# Designing an antibody Fv against a DUF721 protein

The target is a DUF721 domain-containing protein from *Aureispira*, and the sequence shown may be just one domain of it. The binding site is mostly helical, with an adjoining stretch of strand.

Target sequence: MGFDIERENKKLRYRRTNDAPVGSVILRMLKAYGIEDKYFEARAKQLWHETMGPTISGYTQNIYVKNRKLYITISSASLRQEISYSKEKIRTFINEGIGQDFIKAVMIW

Starting Fv: VH: EVQLVESGGGLVKPGGSLKLSCAASGFTFDNYLMSWVRQSPEKRLEWVAEVNSFISAKYYPDTLTGRFTISRDNAKNTLYLEMTSLRSEDTAMYYCASTRKSSEYWGQGTLVTVSA VL: DIVMTQSPSSLAVSVGEKVTMSCRSSQSLLNVDINKYGVAWFQQKPGQSPKMLIYWASTRASGVPDRFTGSGSGTDFTLTISSVQAEDLAVYYCKQFFRPSTFGGGTKLEIK

This is the structural model for those sequences.
């Protein structure tokens, strides 16, 4: 109700700018208010663009999380094919960066 | 001291093939995005190929797809560019580059000349 | 393809002067996920390979002097050298790193 996810996201990102884990109190609040997907979506976007380099970042059209699945839309057909061989590696990398095993699958479109 | 040393350039006839190498030292090769960039005689710069450090994804401009293949051998700290069906417009200085966050290193280049 | 247009094609200045050069893209270079622009600036001194100065439009690469500043938004980007030094004689290229990545034609900086 008075919970401001954007402000809470800024606090967490500001205090833990890289792969620092989310505190258990904040995680329980995110779950209780049903905003866990949006929080981890923002973390995944940051990790993706910081790690994959400018070219992959530029071809990335959309990143979103739904039902603990990470969806990544890639505009280059050849790059999309190359990335799709590494879905499990991407899942592991993102989960390590957010500090927990939240993402259960990666979908490359 | 970081070094990237390209080799394998030379004179080749149209339709021919070359394989370029880039030997890297002075940094943790596995952690860097590796790419090839070429510079034409007219001094135009064109990105040619890239291979991601983490997921080993390879990417090319549409105009070069199917003719050029980038690969990396992390055990040998070496980047490769295999070029086939070469054309006169492929004549250029070919640079190897490595990138991680705020750091980017370039080699001195190897010249490829495609001429009848 | 996204066209990158640089201006001027060349200029000459004295040591200590401020220099600006521009780069325009044929479409917006905004990455909405991170609210940054996909533009880099490169310096190529005579007889040398290019060196990255600026990336994400305004972030200096490691080891780049403070006199180099990148700025701009949307489709219009600027490289500024606040007090030109003799060693800044080079061609400066902008590059967009969207798909496919493309470079501008360059701006040649000469020292009077």
């Amino acid at each position: 109700m008075g919970f401001d996810i954007e402000r809470e996201n800024k606090k967490l990102r500001y205090r833990r700018t890289n792969d620092a884990p989310v505190g258990s109190v904040i995680l329980r609040m995110l779950k209780a208010y049903g905003i866990e997907d949006k929080y981890f979506e923002a973390r995944a976007k940051q990790l993706w663009h910081e790690t994959m380099g400018p070219t992959i970042s530029g071809y990335t059209q959309n990143i979103y999380v739904k039902n603990r699945k990470l969806y990544i839309t890639i505009s280059s057909a050849s790059l999309r094919q190359e990335i799709s061989y590494s879905k499990e590696k991407i899942r592991t990398f993102i989960n390590e960066g957010i500090g927990q095993d939240f993402i259960k699958a990666v979908m490359i479109w | 001291e970081v070094q990237l040393v390209e080799s394998g350039g030379g004179l080749v006839k149209p339709g021919g093939s070359l394989k370029l190498s880039c030997a890297a030292s002075g940094f943790t090769f596995d952690n860097y995005l590796m790419s090839w960039v070429r510079q034409s005689p007219e001094k135009r710069l064109e990105w040619v190929a890239e291979v991601n450090s983490f997921i080993s994804a390879k990417y090319y401009p549409d105009t070069l797809t199917g003719r050029f293949t980038i690969s990396r051998d992390n055990a040998k700290n070496t980047l490769y560019l295999e070029m086939t069906s070469l054309r006169s417009e492929d004549t250029a200085m070919y640079y190897c580059a490595s990138t991680r966050k705020s750091s980017e290193y370039w080699g001195q280049g190897t010249l490829v000349t495609v001429s009848a | 393809d996204i066209v990158m247009t640089q201006s001027p094609s060349s200029l000459a200045v004295s040591v200590g002067e401020k220099v600006t050069m521009s780069c325009r893209s044929s479409q917006s270079l905004l990455n909405v996920d991170i609210n940054k622009y996909g533009v880099a600036w490169f310096q190529q001194k005579p007889g040398q390979s290019p060196k990255m100065l600026i990336y994400w439009a305004s972030t200096r690469a490691s080891g780049v002097p403070d006199r180099f500043t990148g700025s701009g938004s949307g489709t219009d980007f600027t490289l500024t050298i606040s007090s030109v030094q003799a060693e800044d004689l080079a061609v400066y290229y902008c590059k967009q790193f969207f798909r496919p990545s493309t470079f501008g034609g360059g701006t040649k900086l000469e020292i009077k």

All structures and outcomes here are predictions from a structural model, plausible but untested by experiment.

Numbering runs sequentially along each chain, not by an antibody scheme. Antibody residues carry VH or VL, and unprefixed residues belong to the target. Each round is compared with the template, the best design so far.

## CDR-H2 and the light-chain loops

What happens when VH F54H is paired with VL R99Y? VH F54 rests against target M52 and F93, with a backbone hydrogen bond to K89, while VL R99 grazes G58. The pair is predicted to impair binding, and the model cannot place the Fv reliably. A polar histidine may suit this hydrophobic patch poorly, though this round alone cannot separate the substitutions.

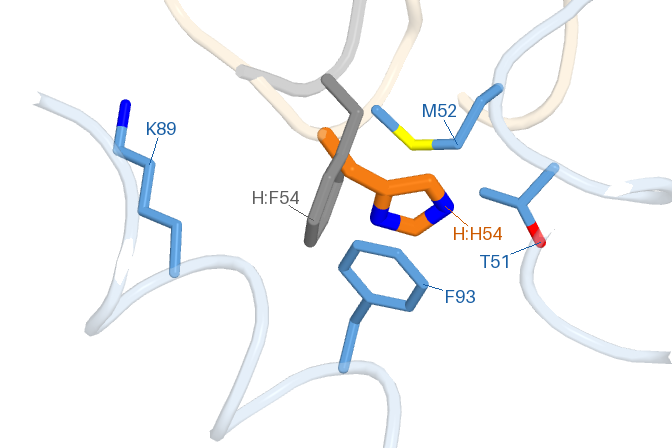
VH F54H is shown near target M52, K89 and F93, with the old side chain gray, the new one orange and target residues blue. Here and below, any dashes link polar atoms that lie close in one sampled model; only those that persist from model to model count as bonds in the text.

How does VH N52L fare alongside VL W56Y? VH N52 hydrogen-bonds to the backbone of target M52 and touches I56; VL W56 has no consistent contact. The variant comes out far behind in the prediction, with no dependable placement. Leucine cannot make the asparagine's hydrogen bond, a plausible cause, although VL W56Y may contribute.

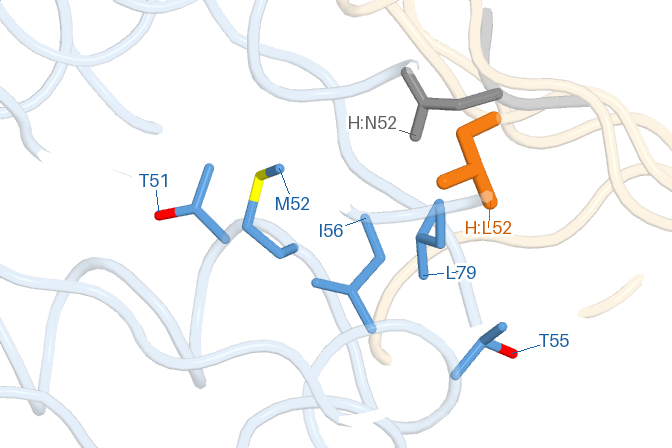
VH N52L is shown with target M52, T55 and I56.

What about VL I34P with VL R99M? VL I34 leans on target H49, and VL R99 only brushes G58. Together they are predicted to be deleterious, and the binding geometry becomes uncertain. Proline could distort CDR-L1, but neither substitution is isolated.

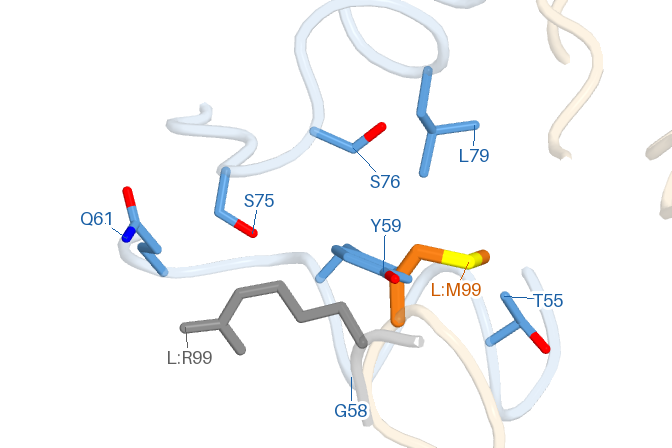
VL R99M, overlaid on the earlier pose, is shown near target T55, G58 and Y59.

What does VH Y59E do, given that the tyrosine lies against target T55 and L79? It is predicted to impair binding, leaving no trustworthy pose. A charged carboxylate is probably a poor replacement for a ring beside leucine.

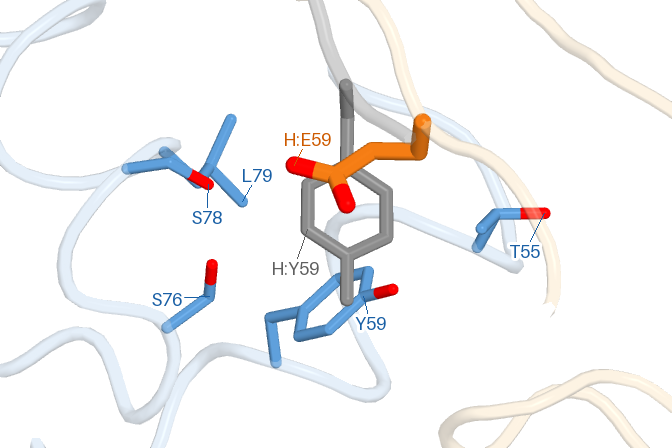
VH Y59E is shown with target T55 and L79.

## CDR-L3

What does VL R99Y do alone, replacing the arginine that skims target G58? It is predicted to be neutral, so the template stays. The tyrosine meets T55 and CDR-H2 gains hydrogen bonds to E82, S86 and K89, while VH Y59 leaves L79. This tolerance points to VH F54H as the likelier culprit in the first round.

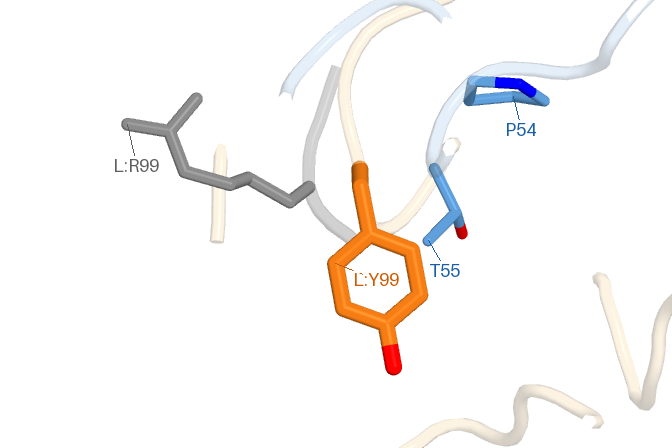
VL R99Y is shown with target P54 and T55, the old binder overlaid on the new pose.

How does VL S101R fare, at a serine with no regular target contact? It comes out behind in the prediction, without a reliable pose. The contacts do not explain this, though a long, charged side chain may not fit here.

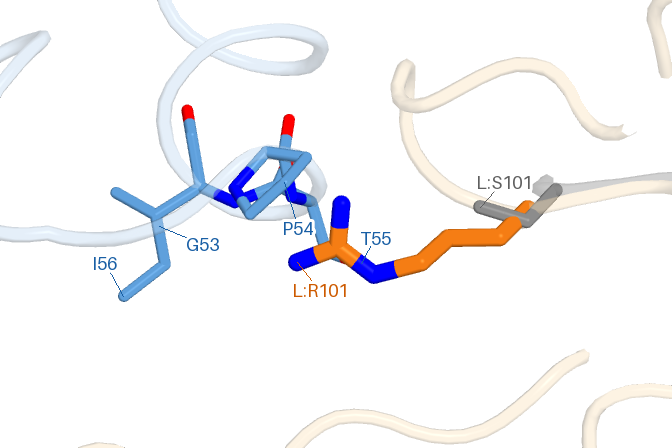
VL S101R, overlaid on the earlier pose, is shown near target G53, P54 and T55.

And VL F97I, where the phenylalanine sits against target P54? Predicted binding is about unchanged, and the template stays. Isoleucine only grazes P54 and the Fv shifts, bringing VH N31 onto F93 and adding CDR-H2 backbone hydrogen bonds, while VH Y59 loses L79. The gains may offset the losses.

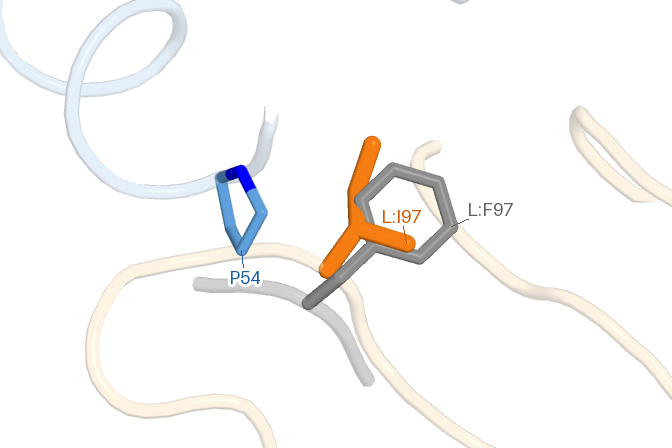
VL F97I is shown with target P54, the old binder overlaid on the new pose.

## Around target residues 51 to 55

What follows from VH L33P, whose leucine lies at the edge of contact with target M52 and G53? It is predicted to improve binding and becomes the template. Proline settles against T51, M52 and G53, perhaps because its compact ring allows a closer approach. VH N31 also reaches F93, and CDR-H2 gains backbone hydrogen bonds to S86 and K89, but those also appear with the neutral VL F97I, so the local fit is the likelier reason.

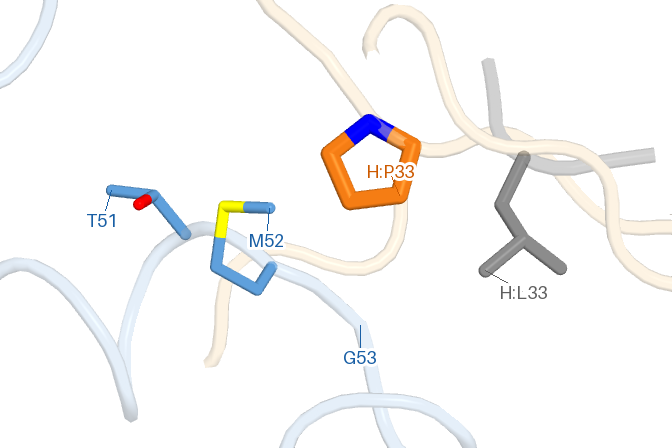
VH L33P is shown with target T51, M52 and G53.

What is the effect of VH E50F, at a glutamate that hydrogen-bonds to target T55? It is predicted to be deleterious. The ring touches G53, but the hydrogen bond is gone and VH P33 loses M52. Bulk here may crowd the neighboring fit.

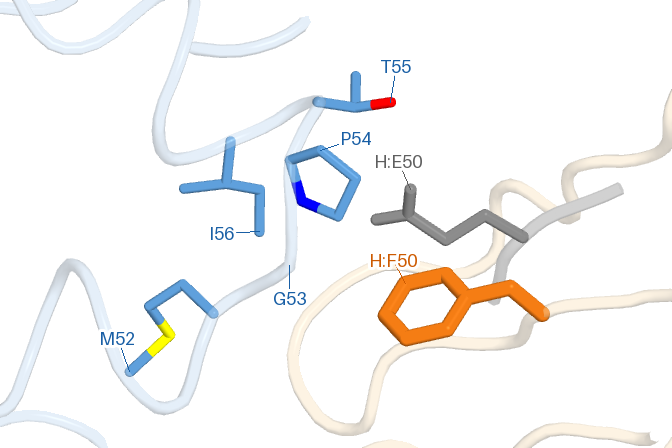
VH E50F is shown with target M52, G53 and T55.

## CDR-H3 and the light-chain contacts

How do VH S102Y and VL R99L fare together? In the template, the serine just reaches target E50 and the arginine just reaches P54. The pair comes out ahead in the prediction, and both are carried forward. In a shifted pose, VH Y102 lies against H49 and E50, while VL L99 contacts T55, Y59 and L79 and forms a backbone hydrogen bond to Y59. VH P33 gives up T51 and G53. Both new side chains seem to cover little-used surface, but their shares of the gain are unknown.

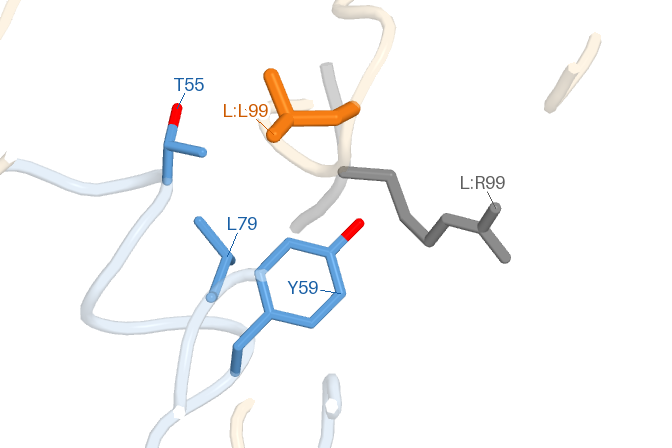
VL R99L is shown with target T55, Y59 and L79, the old binder overlaid on the new pose.

What happens with VL D33I? The aspartate forms a salt bridge with target K45, hydrogen-bonds to H49 and the backbones of T60 and I63, and touches Q61 and N62. The substitution is predicted to impair binding severely, and no credible pose remains. Isoleucine probably leaves these polar groups without a side-chain partner.

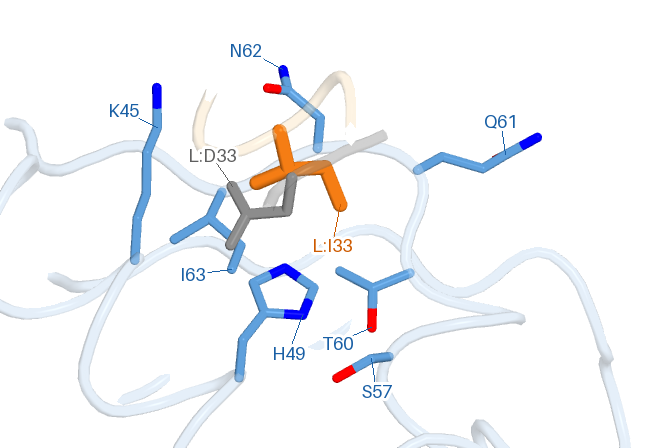
VL D33I is shown with target K45, H49 and T60 to I63.

What about VH K101H, where the lysine rests on target E50 and shares a backbone-to-backbone hydrogen bond with it? The variant falls behind in the prediction. Histidine hardly reaches E50, the hydrogen bond disappears, and CDR-L1 loses touch with G58 and T60 as the pose moves. The flexible, positive lysine may sit more easily beside this glutamate.

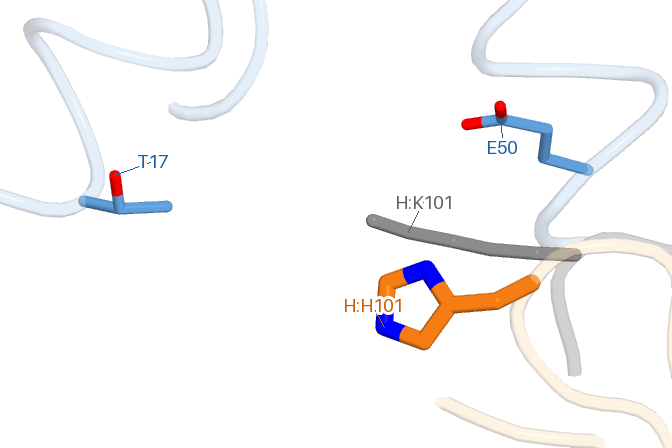
VH K101H is shown with target T17 and E50.

What does VH Y102N do to a position that covers target H49 and E50? It is predicted to impair binding. Asparagine keeps E50 and hydrogen-bonds to it, but misses H49. The ring's broader coverage seems worth more than the new bond, suggesting that tyrosine contributed to the earlier paired gain.

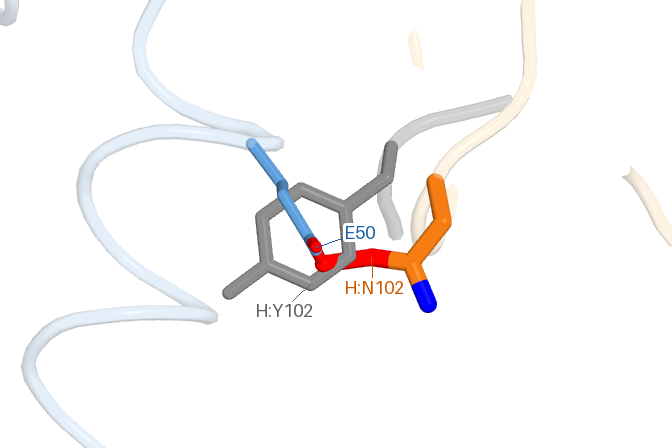
VH Y102N is shown with target E50, the old binder overlaid on the new pose.

## The heavy chain around target M52

How does VH N52T fare, given the asparagine's hydrogen bond to the backbone of target M52? It is predicted to be deleterious. Threonine touches T55 and I56 without making that bond, and the shifted CDR-H2 loses backbone hydrogen bonds to S86 and K89. Together with the leucine variant, this suggests that the amide helps position the loop.

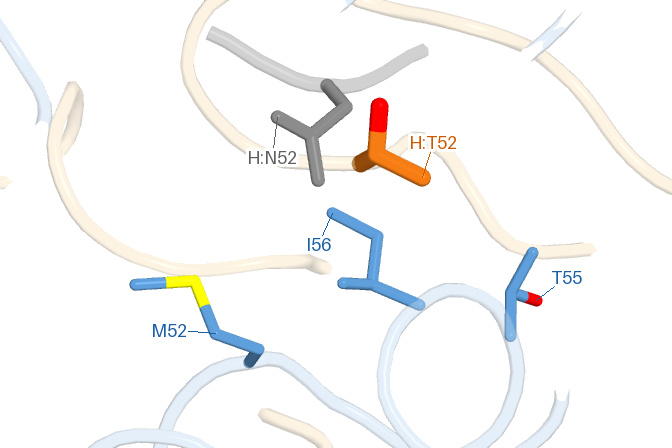
VH N52T is shown with target M52, T55 and I56.

What comes of VH F54I? The phenylalanine now nestles among target M52, K89, I90 and F93, with a backbone hydrogen bond to S86. The substitution is predicted to be beneficial and joins the template. Isoleucine keeps the same four neighbors, although CDR-H2 loses hydrogen bonds to E82, S86 and K89. The contacts alone do not explain the gain; a smaller nonpolar side chain may fit better, consistent with histidine's apparent cost.

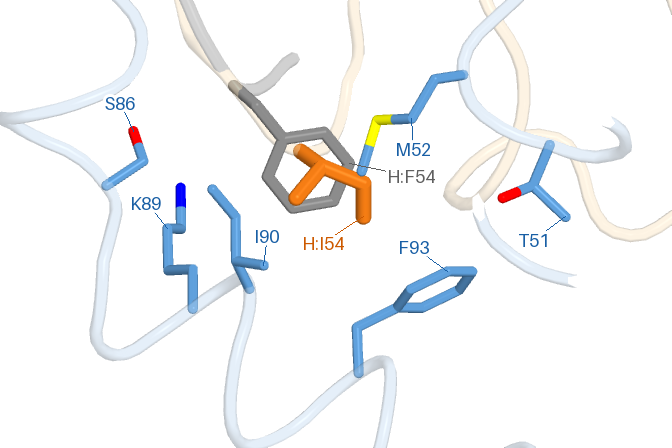
VH F54I is shown with target M52, K89, I90 and F93.

And VH Y32W, at a ring that meets target T51? It comes out level in the prediction and is not kept. Tryptophan also meets T51, while contact with M52 passes from VH P33 to VH I55. The larger ring seems to add little.

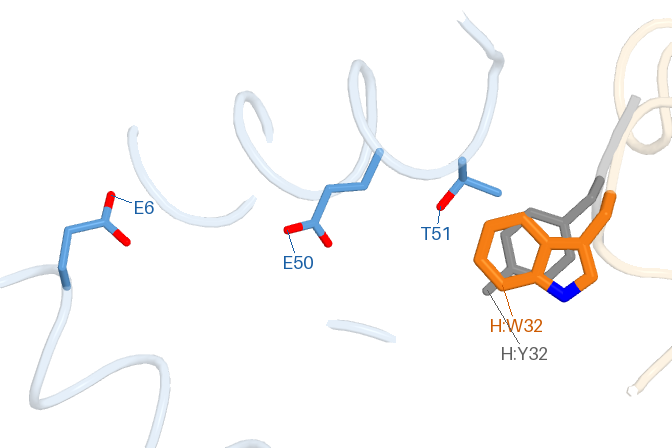
VH Y32W is shown with target E50 and T51.

## CDR-H3, CDR-L3 and CDR-L1

What happens when VH R100F accompanies VL F97N? VH R100 grazes target E50, while VL F97 lies on P54 and makes a backbone hydrogen bond to T55. The pair is predicted to impair binding greatly. VH F100 finds no lasting contact, VL N97 keeps P54 but loses the T55 bond, and VH K101 loses its backbone bond to E50. Removing a positive charge near E50 or a nonpolar partner for P54 could be responsible, or both.

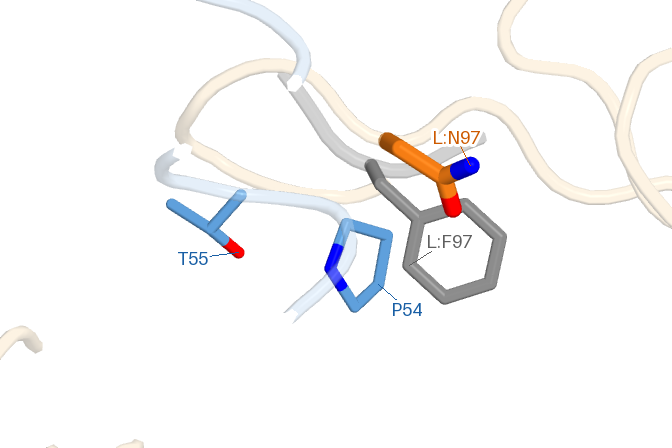
VL F97N is shown with target P54 and T55.

How does VL D33Q fare, at the aspartate that pairs with target K45 and hydrogen-bonds to H49 and the I63 backbone? It is predicted to be neutral, and the template stands. Glutamine loses those bonds but stays against H49 and T60 to N62, hydrogen-bonding to the Q61 backbone, while VL N31 gains bonds to S57. Set beside the isoleucine result, this suggests that polarity matters more than charge here.

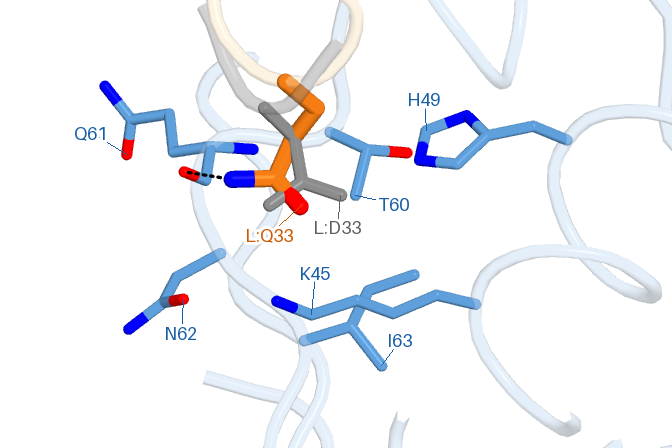
VL D33Q is shown with target K45, H49 and T60 to I63.

## The whole interface

The best design combines VH L33P, VH F54I, VH S102Y and VL R99L. It comes out far ahead of the starting Fv in the prediction, with moderate confidence in the modelled interface.

Final Fv: VH: EVQLVESGGGLVKPGGSLKLSCAASGFTFDNYPMSWVRQSPEKRLEWVAEVNSIISAKYYPDTLTGRFTISRDNAKNTLYLEMTSLRSEDTAMYYCASTRKYSEYWGQGTLVTVSA VL: DIVMTQSPSSLAVSVGEKVTMSCRSSQSLLNVDINKYGVAWFQQKPGQSPKMLIYWASTRASGVPDRFTGSGSGTDFTLTISSVQAEDLAVYYCKQFFLPSTFGGGTKLEIK

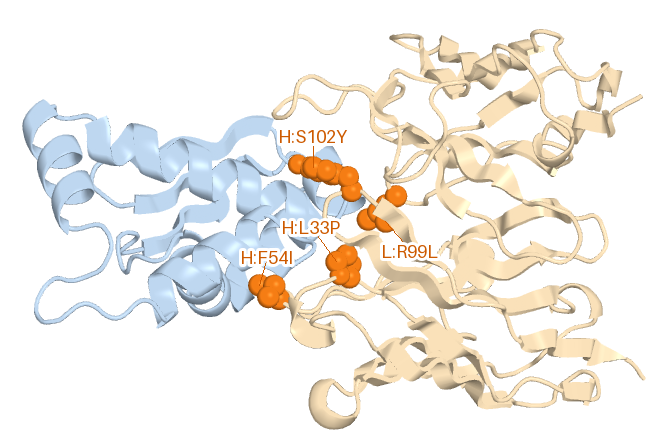
The final complex is shown with the target pale blue, the binder pale orange and the substituted side chains as orange spheres.

The predictions favor compact nonpolar side chains around target M52: proline at VH 33 and isoleucine at VH 54, which also reaches K89, I90 and F93. They favor rings at VH 102, over H49 and E50, and at VH 59, beside L79. Leucine at VL 99 suits T55 and Y59, though it appears only in a paired gain, and either phenylalanine or isoleucine serves at VL 97 near P54.

Among polar contacts, they favor keeping VH E50 for T55, VH N52 for the M52 backbone, VH K101 beside target E50, and a hydrogen-bonding side chain at VL 33. They disfavor nonpolar replacements at VH 50 and VL 33, glutamate at VH 59, arginine at VL 101, and giving up the tyrosine at VH 102 for a small polar residue.